Target, an IPExxxVDY family protein from Bacteroidota: MVKKIHYIDIDDENEKEYWIAVHTTYEGFQLAYFINHSGLLKLRRSDNDIKNFLNKGVFNIFEFTDKINHKYCHLISNKCVLENFLNSRNNNTLFNVPERNELYLLKEFRQVDFFIKSNDKNLHDIINKELLMLPMVNLSYVIPEKKIINKKLMLY

Starting minibinder, 67 residues: DETYDLYDNFIGLEDPLFDAIRQAAANGKKGKIDRIRKRFQSVADGSSVEANRRIAKEALEELDKLN

A model of the two together, with the target as the first chain:
């Protein structure tokens, strides 16, 4: 009955991953919304966020899956914000102000706001071109898969 | 222990990064260009990694050349 939860549900082959780095002032839901308006895919907010093992941050993900054609696309937040209401456990701030800490899914890409990951080269290429037309996407560029060395810190 | 929180990471991405900068400069309005400049200035001033500071300064020079 359960197929996507077990190890057998992983990719059956040496699946290529195509990665785009996105620098943007859009929120994740805005970026997904505009990508969806292209008609290429239907990104939807996932019930399961990505967790980083080291900092325990939880990072939003939007997903599209086409099971018939074996295509997927994930829009992954690289940043999340934790608000520390107990920010002075060891170092009491005299002002008792809540402290906001920005966490990163992949800290080596600190300047990246979102990643877009797909297994489909055509979808990857079309999304690359589309991002250039979005006014609040400041920069987008391909990241070679080999540069994503900390993928094992991601669970989803 | 596999801690990988080491670097701001423009290293090894120079070609796609500068291509993206050129495309943004060609298509971007002043507001977008200003946001890009501000981000690279922040890296040039604050990154703990010398190579990232250097790459950020080169990005700023490329933006100046194009605009």
């Amino acid at each position: 009955m359960v197929k996507k939860i077990h190890y057998i549900d992983i990719d059956d082959e040496n699946e290529k991953e195509y990665w785009i780095a996105v620098h943007t002032t859009y929120e994740g839901f805005q970026l997904a919304y505009f990508i969806n308006h292209s008609g290429l895919l239907k990104l939807r907010r996932s019930d399961n966020d990505i967790k980083n093992f080291l900092n325990k941050g939880v990072f939003n993900i939007f997903e599209f899956t086409d099971k018939i054609n074996h295509k997927y696309c994930h829009l992954i937040s690289n940043k999340c914000v934790l608000e520390n209401f107990l920010n002075s456990r060891n170092n009491n701030t005299l002002f008792n102000v809540p402290e906001r800490n920005e966490l990163y899914l992949l800290k080596e890409f600190r300047q990246v706001d979102f990643f877009i990951k797909s297994n489909d080269k055509n979808l990857h290429d079309i999304i690359n071109k589309e991002l250039l037309m979005l006014p609040m996407v400041n920069l987008s560029y391909v990241i070679p898969e080999k540069k994503i060395i900390n993928k094992k810190l991601m669970l989803y | 222990d596999e801690t990988y929180d080491l670097y701001d990471n423009f290293i090894g991405l120079e070609d796609p990064l500068f291509d993206a900068i050129r495309q943004a400069a060609a298509n971007g309005k002043k507001g977008k260009i200003d946001r890009i400049r501000k981000r690279f200035q922040s890296v040039a001033d604050g990154s703990s990694v010398e190579a990232n500071r250097r790459i950020a300064k080169e990005a700023l020079e490329e933006l100046d050349k194009l605009n």

The site centered on the target's Asn138–Val142 strand, flanked by a helix bearing Leu132 and Met133, the Glu108–Val112 loop, and Lys147. The binder met it with an N-terminal loop and its first two helices. All structures here were modeled, so every effect on binding is a prediction, not a measurement. Mutations always refer to the binder, and the parent sequence is the best design up to that point.

## Variant 1

Asp8→Trp + Gly12→Tyr + Ile36→Leu + Phe40→Glu altered the loop and helix 2. Asp8 had formed a salt bridge with target Arg110, Gly12 had grazed Lys147, and Ile36 and Phe40 had rested on Leu139. The variant underperformed in silico and could not be placed reliably. Losing the salt bridge or putting a charge beside the target's leucine may have hurt, but the mutations could not be separated.

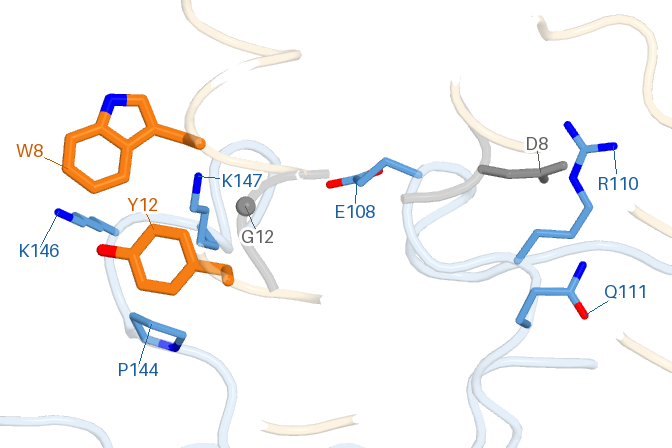
Gly12→Tyr and Asp8→Trp overlaid on the parent's pose near target Arg110 and Lys147, with old side chains gray, new ones orange and target residues blue. Here and below, any dashes link polar atoms that lie close in one sampled model; some don't hold up in repeat predictions, and the text doesn't count them.

## Variant 2

Gly12→Trp came alone, at the loop position skimming target Lys147. It underperformed the parent sequence in silico, leaving the binding mode uncertain. The loop may need glycine's backbone freedom or lack room for a large ring.

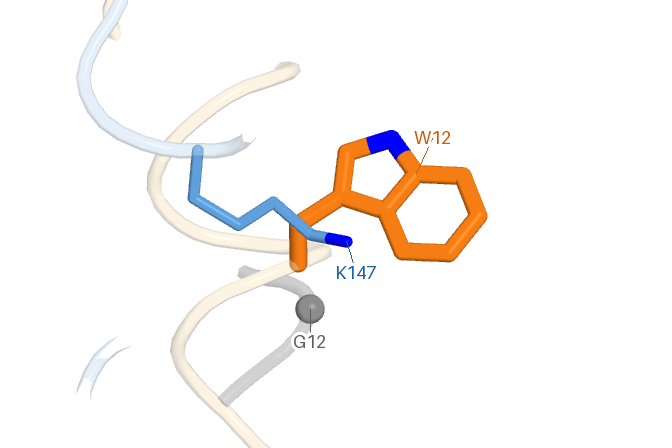
Gly12→Trp beside target Lys147.

## Variant 3

Gln23→Met replaced a helix 1 residue lying against target Leu132. This variant outperformed in silico and became the parent sequence. Met23 kept the same partner, and its flexible, nonpolar side chain probably suited leucine better than an amide did.

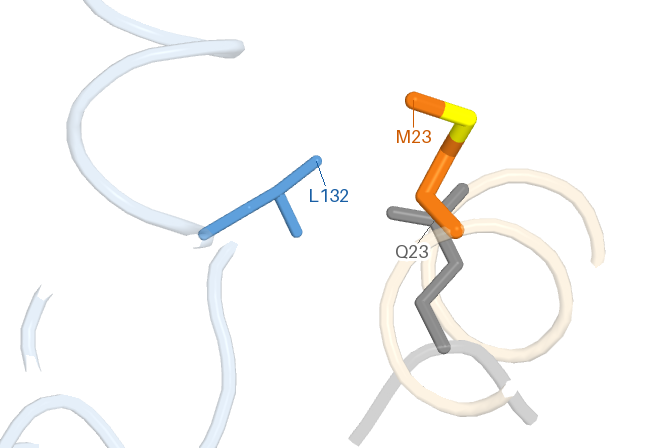
Gln23→Met beside target Leu132.

## Variant 4

Ala20→Gly removed a helix 1 methyl group that had touched target Tyr141. In silico, the variant underperformed. No dependable complex emerged, perhaps because glycine both gives up nonpolar contact and destabilizes helices.

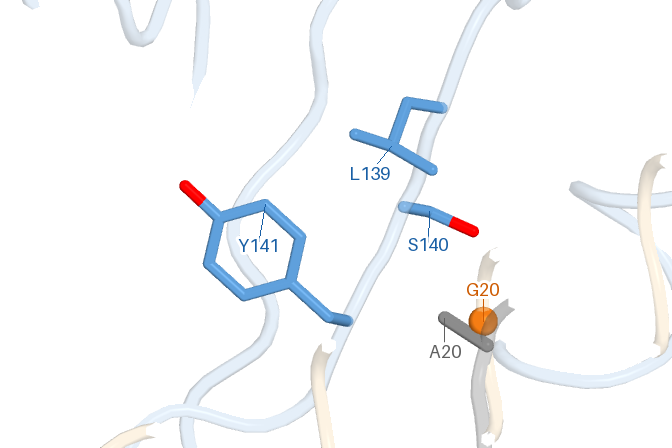
Ala20→Gly with target Leu139, Ser140 and Tyr141.

## Variant 5

Asp8→Gln + Asn9→Tyr + Pro16→Ile + Ala20→His spanned the loop and helix 1. Asp8 and the Asn9 backbone had contacted target Gln111, while Pro16 and Ala20 had lain against Val142 and Tyr141. The combination underperformed by a wide margin in silico. Its placement was unresolved; crowding along the target strand was possible, but no single mutation could be blamed.

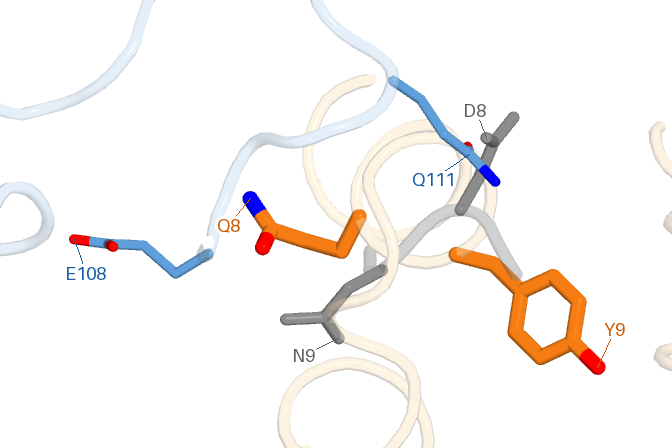
Asn9→Tyr and Asp8→Gln near target Glu108 and Gln111.

## Variant 6

In Ala20→Glu + Lys32→Ser, the alanine had touched target Tyr141, and the helix 2 lysine had hydrogen-bonded to the backbone of Leu132, Leu134 and Val137. The pair underperformed heavily in silico, with no trustworthy pose. Serine was probably too short to reach those carbonyls, and glutamate may have been costly to bury.

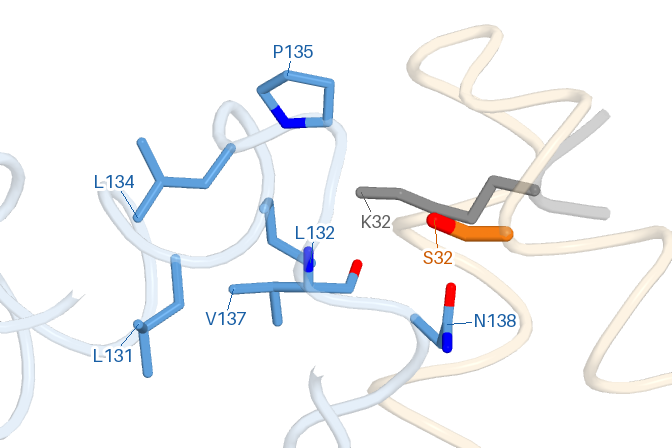
Lys32→Ser overlaid on the parent's pose near target Leu132, Leu134 and Val137.

## Variant 7

Ile11→Lys + Arg35→Ile changed two hydrogen-bonding positions. The backbone of Ile11, in the loop, had bonded to target Lys147, and Arg35, in helix 2, to Asn138 and the Pro135 backbone. The variant fell far short, underperforming in silico without a clear docking position. Isoleucine cannot make arginine's side-chain bonds, and the new lysine may have repelled target Lys147.

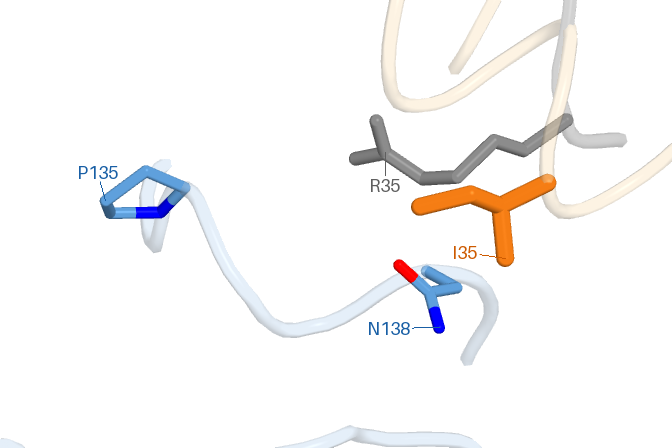
Arg35→Ile near target Pro135 and Asn138.

## Variant 8

Asn9→Asp + Arg39→Leu paired a loop position with one in helix 2. The Asn9 backbone had bonded to target Gln111, and Arg39 to target His23. This variant greatly outperformed in silico and took over as the parent sequence.

Asp9 formed a salt bridge with target Lys147 and used its backbone to bond to that lysine and the Glu108 backbone. Leu39 settled against target His23 and Gln111. Binder Asp8 also gained contact with target Phe109 and hydrogen bonds to Arg110 and Gln111. Adding an acid and removing a base plausibly suited this lysine- and arginine-bearing surface, though neither mutation was tested alone.

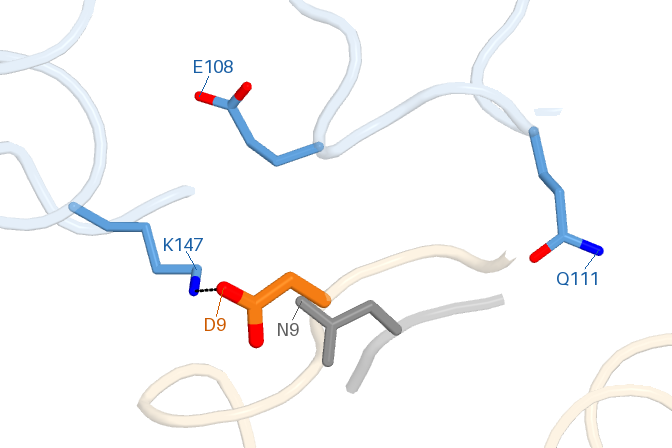
Asn9→Asp with target Glu108, Gln111 and Lys147.

## Variant 9

Leu13→Phe enlarged a loop residue nestled against target Ile143, Pro144 and Lys147. It underperformed sharply in silico. Phe13 kept those partners and reached Phe109, but binder Asp8 lost its newly gained contacts with target Phe109, Arg110 and Gln111. The ring may have displaced the loop, costing more than it added.

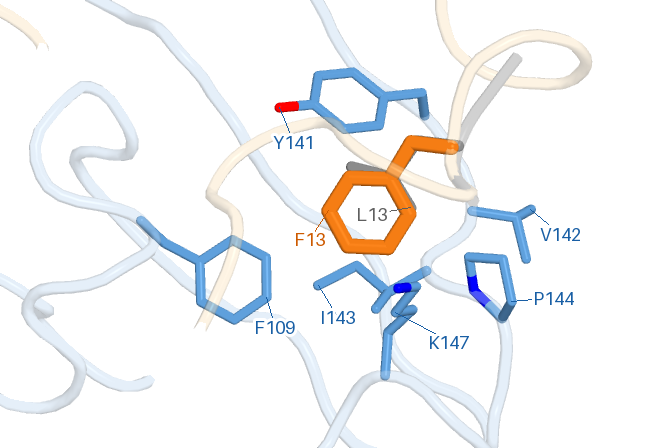
Leu13→Phe among target Phe109, Ile143, Pro144 and Lys147.

## Variant 10

Asn27→Ala shortened a helix 1 residue resting on target Met133. The variant roughly matched the parent sequence in silico and was not kept. Ala27 only brushed Met133, and binder Phe40 lost touch with target Leu139, suggesting that neither contact mattered much here.

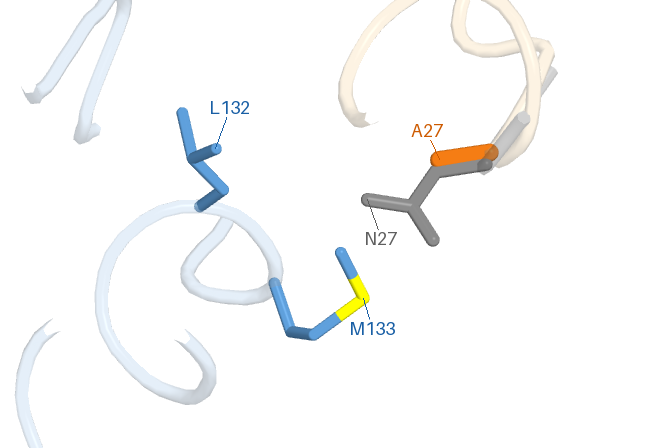
Asn27→Ala near target Leu132 and Met133.

## Variant 11

Ala20→Val added bulk where helix 1 had met target Tyr141. Outperforming in silico, it became the next parent sequence. Val20 only lightly touched target Leu132, Leu139 and Ser140. Elsewhere, binder Asp8 traded its Gln111 contacts for a hydrogen bond to target Tyr141, Asp9 leaned on Glu108, and Lys29 reached Met133, while Met23 left Leu132. Valine may have adjusted how the helix sat, since its own contacts explained little.

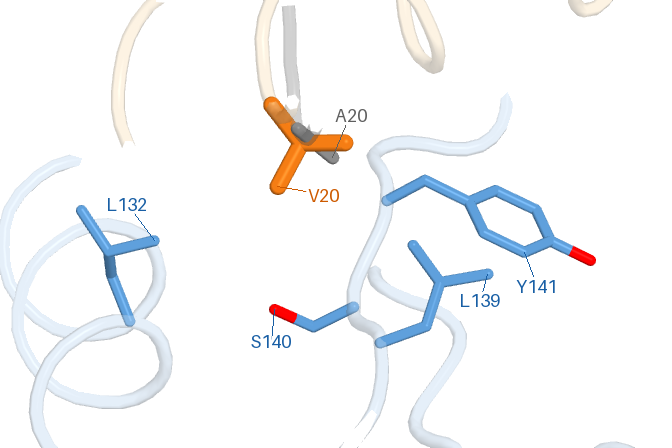
Ala20→Val with target Leu132, Leu139, Ser140 and Tyr141.

## Variant 12

Pro16→Ala removed a helix 1 ring that had lain against target Val142 and Pro144. The result underperformed substantially in silico. Ala16 retained only Val142, and binder Asp8 lost its bond to target Tyr141. Proline probably supplied both nonpolar surface and rigidity next to the loop.

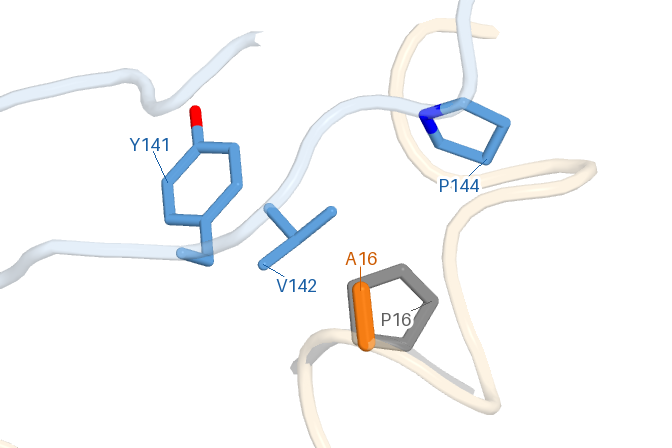
Pro16→Ala with target Tyr141, Val142 and Pro144.

## Variant 13

Lys32→Arg kept the charge of a residue that had bonded to the backbone of target Leu131, Leu132, Leu134 and Val137. In silico it underperformed by a large margin. Arg32 preserved those bonds and added packing against Val137. Binder Asp8 and Met23 regained contact with target Gln111 and Leu132, while Lys29 and Ile36 lost Met133 and Leu139. These mixed shifts did not explain so large a drop.

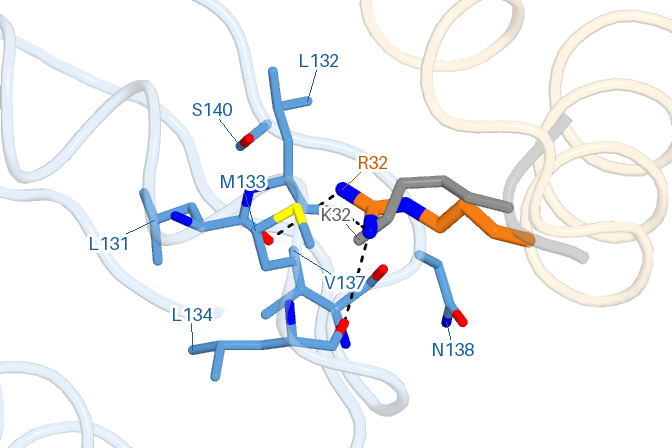
Lys32→Arg near target Leu131, Leu132, Leu134 and Val137.

## Variant 14

Leu13→Phe + Ile36→Leu exchanged two hydrophobic residues. Leu13 had by then been touching target Tyr141, Pro144 and Lys147, and Ile36 had sat on Leu139. The pair markedly underperformed in silico and had no well-defined pose. Phe13 was the likelier cause, given its earlier result alone, and the effect of Leu36 remained unknown.

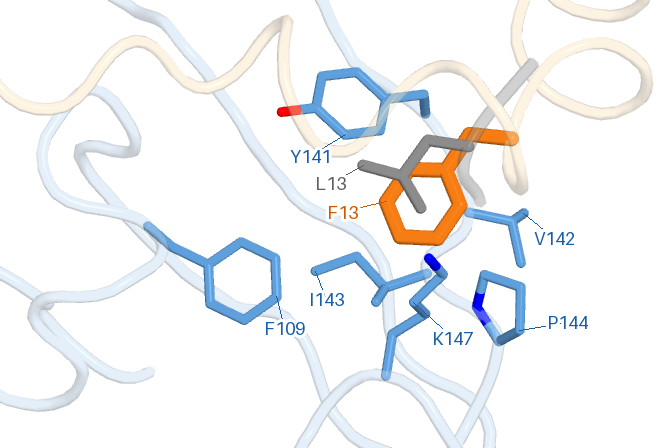
Leu13→Phe near target Tyr141, Pro144 and Lys147.

## Variant 15

Leu6→Pro + Lys32→Arg + Lys57→Gln + Ala59→Val ranged across the binder. Leu6, in the loop, had grazed target Arg110 and Gln111, and Lys32 had held the backbone around Leu132. The two helix 3 residues had made no lasting target contact. Together the mutations outperformed in silico, and all were carried forward.

The Pro6 backbone bonded to target Gln111, while Arg32 kept lysine's bonds and added packing against Val137 and Asn138. Binder Arg35 gained a bond to the target's Val137 backbone, and Met23 and Phe40 returned to Leu132 and Leu139. Binder Asp5 and Leu39 lost contacts with target Arg110 and Leu139, and helix 3 stayed clear. Because Arg32 alone had fared poorly, the gain presumably depended on the accompanying mutations, perhaps through proline stiffening the loop.

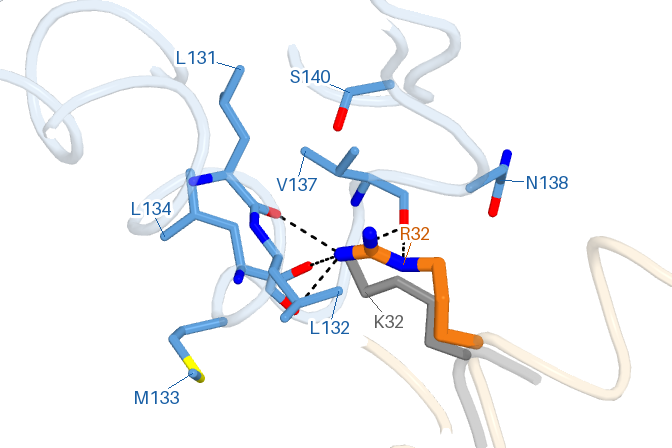
Lys32→Arg with target Leu132, Val137 and Asn138.

## Variant 16

Ala24→Asn put an amide where helix 1 had just reached target Leu132. It underperformed the parent sequence in silico. Asn24 pressed more closely on Leu132, and binder Asp8 and Leu13 picked up target Gln111 and Ile143. However, binder Pro6 and Arg35 lost hydrogen bonds to target Gln111 and Val137, and Phe10 left Tyr141. A larger, polar group beside leucine may have nudged the binder out of position.

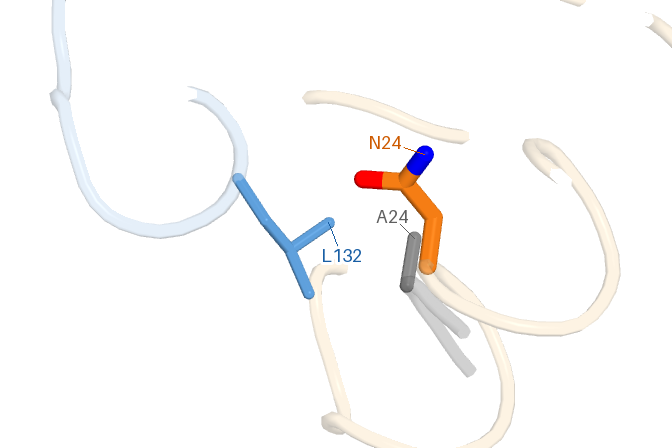
Ala24→Asn beside target Leu132.

## The resulting design

Variant 15 was the best overall: DETYDPYDDFIGLEDPLFDVIRMAAANGKKGRIDRIRKLFQSVADGSSVEANRRIAQEVLEELDKLN

It carried Leu6→Pro + Asn9→Asp + Ala20→Val + Gln23→Met + Lys32→Arg + Arg39→Leu + Lys57→Gln + Ala59→Val. It far outperformed the starting design in silico, with a confidently modeled interface.

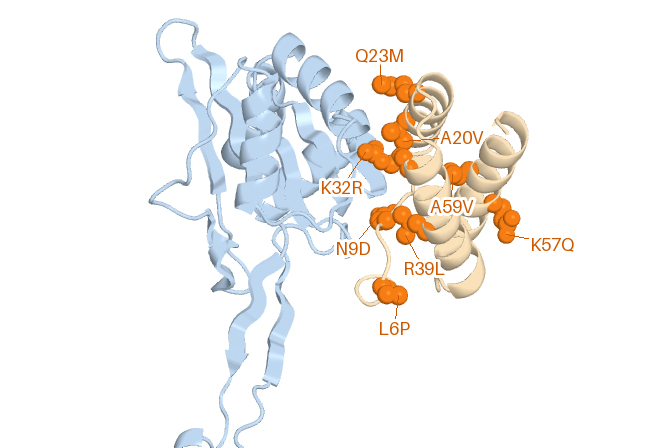
The final complex, with the target pale blue, the binder pale orange and side chains that differ from the start as orange spheres.

## What the predictions favored

In the binder's loop, the predictions favored acids: Asp8 bonding to target His23, Tyr141 and the Arg110–Gln111 backbone, and Asp9 pairing with Lys147. Along the target's Leu139–Pro144 stretch, they favored moderately sized nonpolar residues, notably binder Leu13, Pro16 and Val20, with Leu17, Ile36 and Phe40 retained nearby. Binder Met23 suited target Leu132.

Helix 2 appeared to need long hydrogen-bond donors at positions 32 and 35, reaching the target's Leu131–Val137 backbone and Asn138. Arg32 and Leu39 were each favored only in combination with other mutations.

The predictions argued against large rings at binder positions 12 and 13, glycine at 20, alanine at 16 and asparagine at 24. A mutated residue that gained contacts often fared worse when hydrogen bonds elsewhere were lost.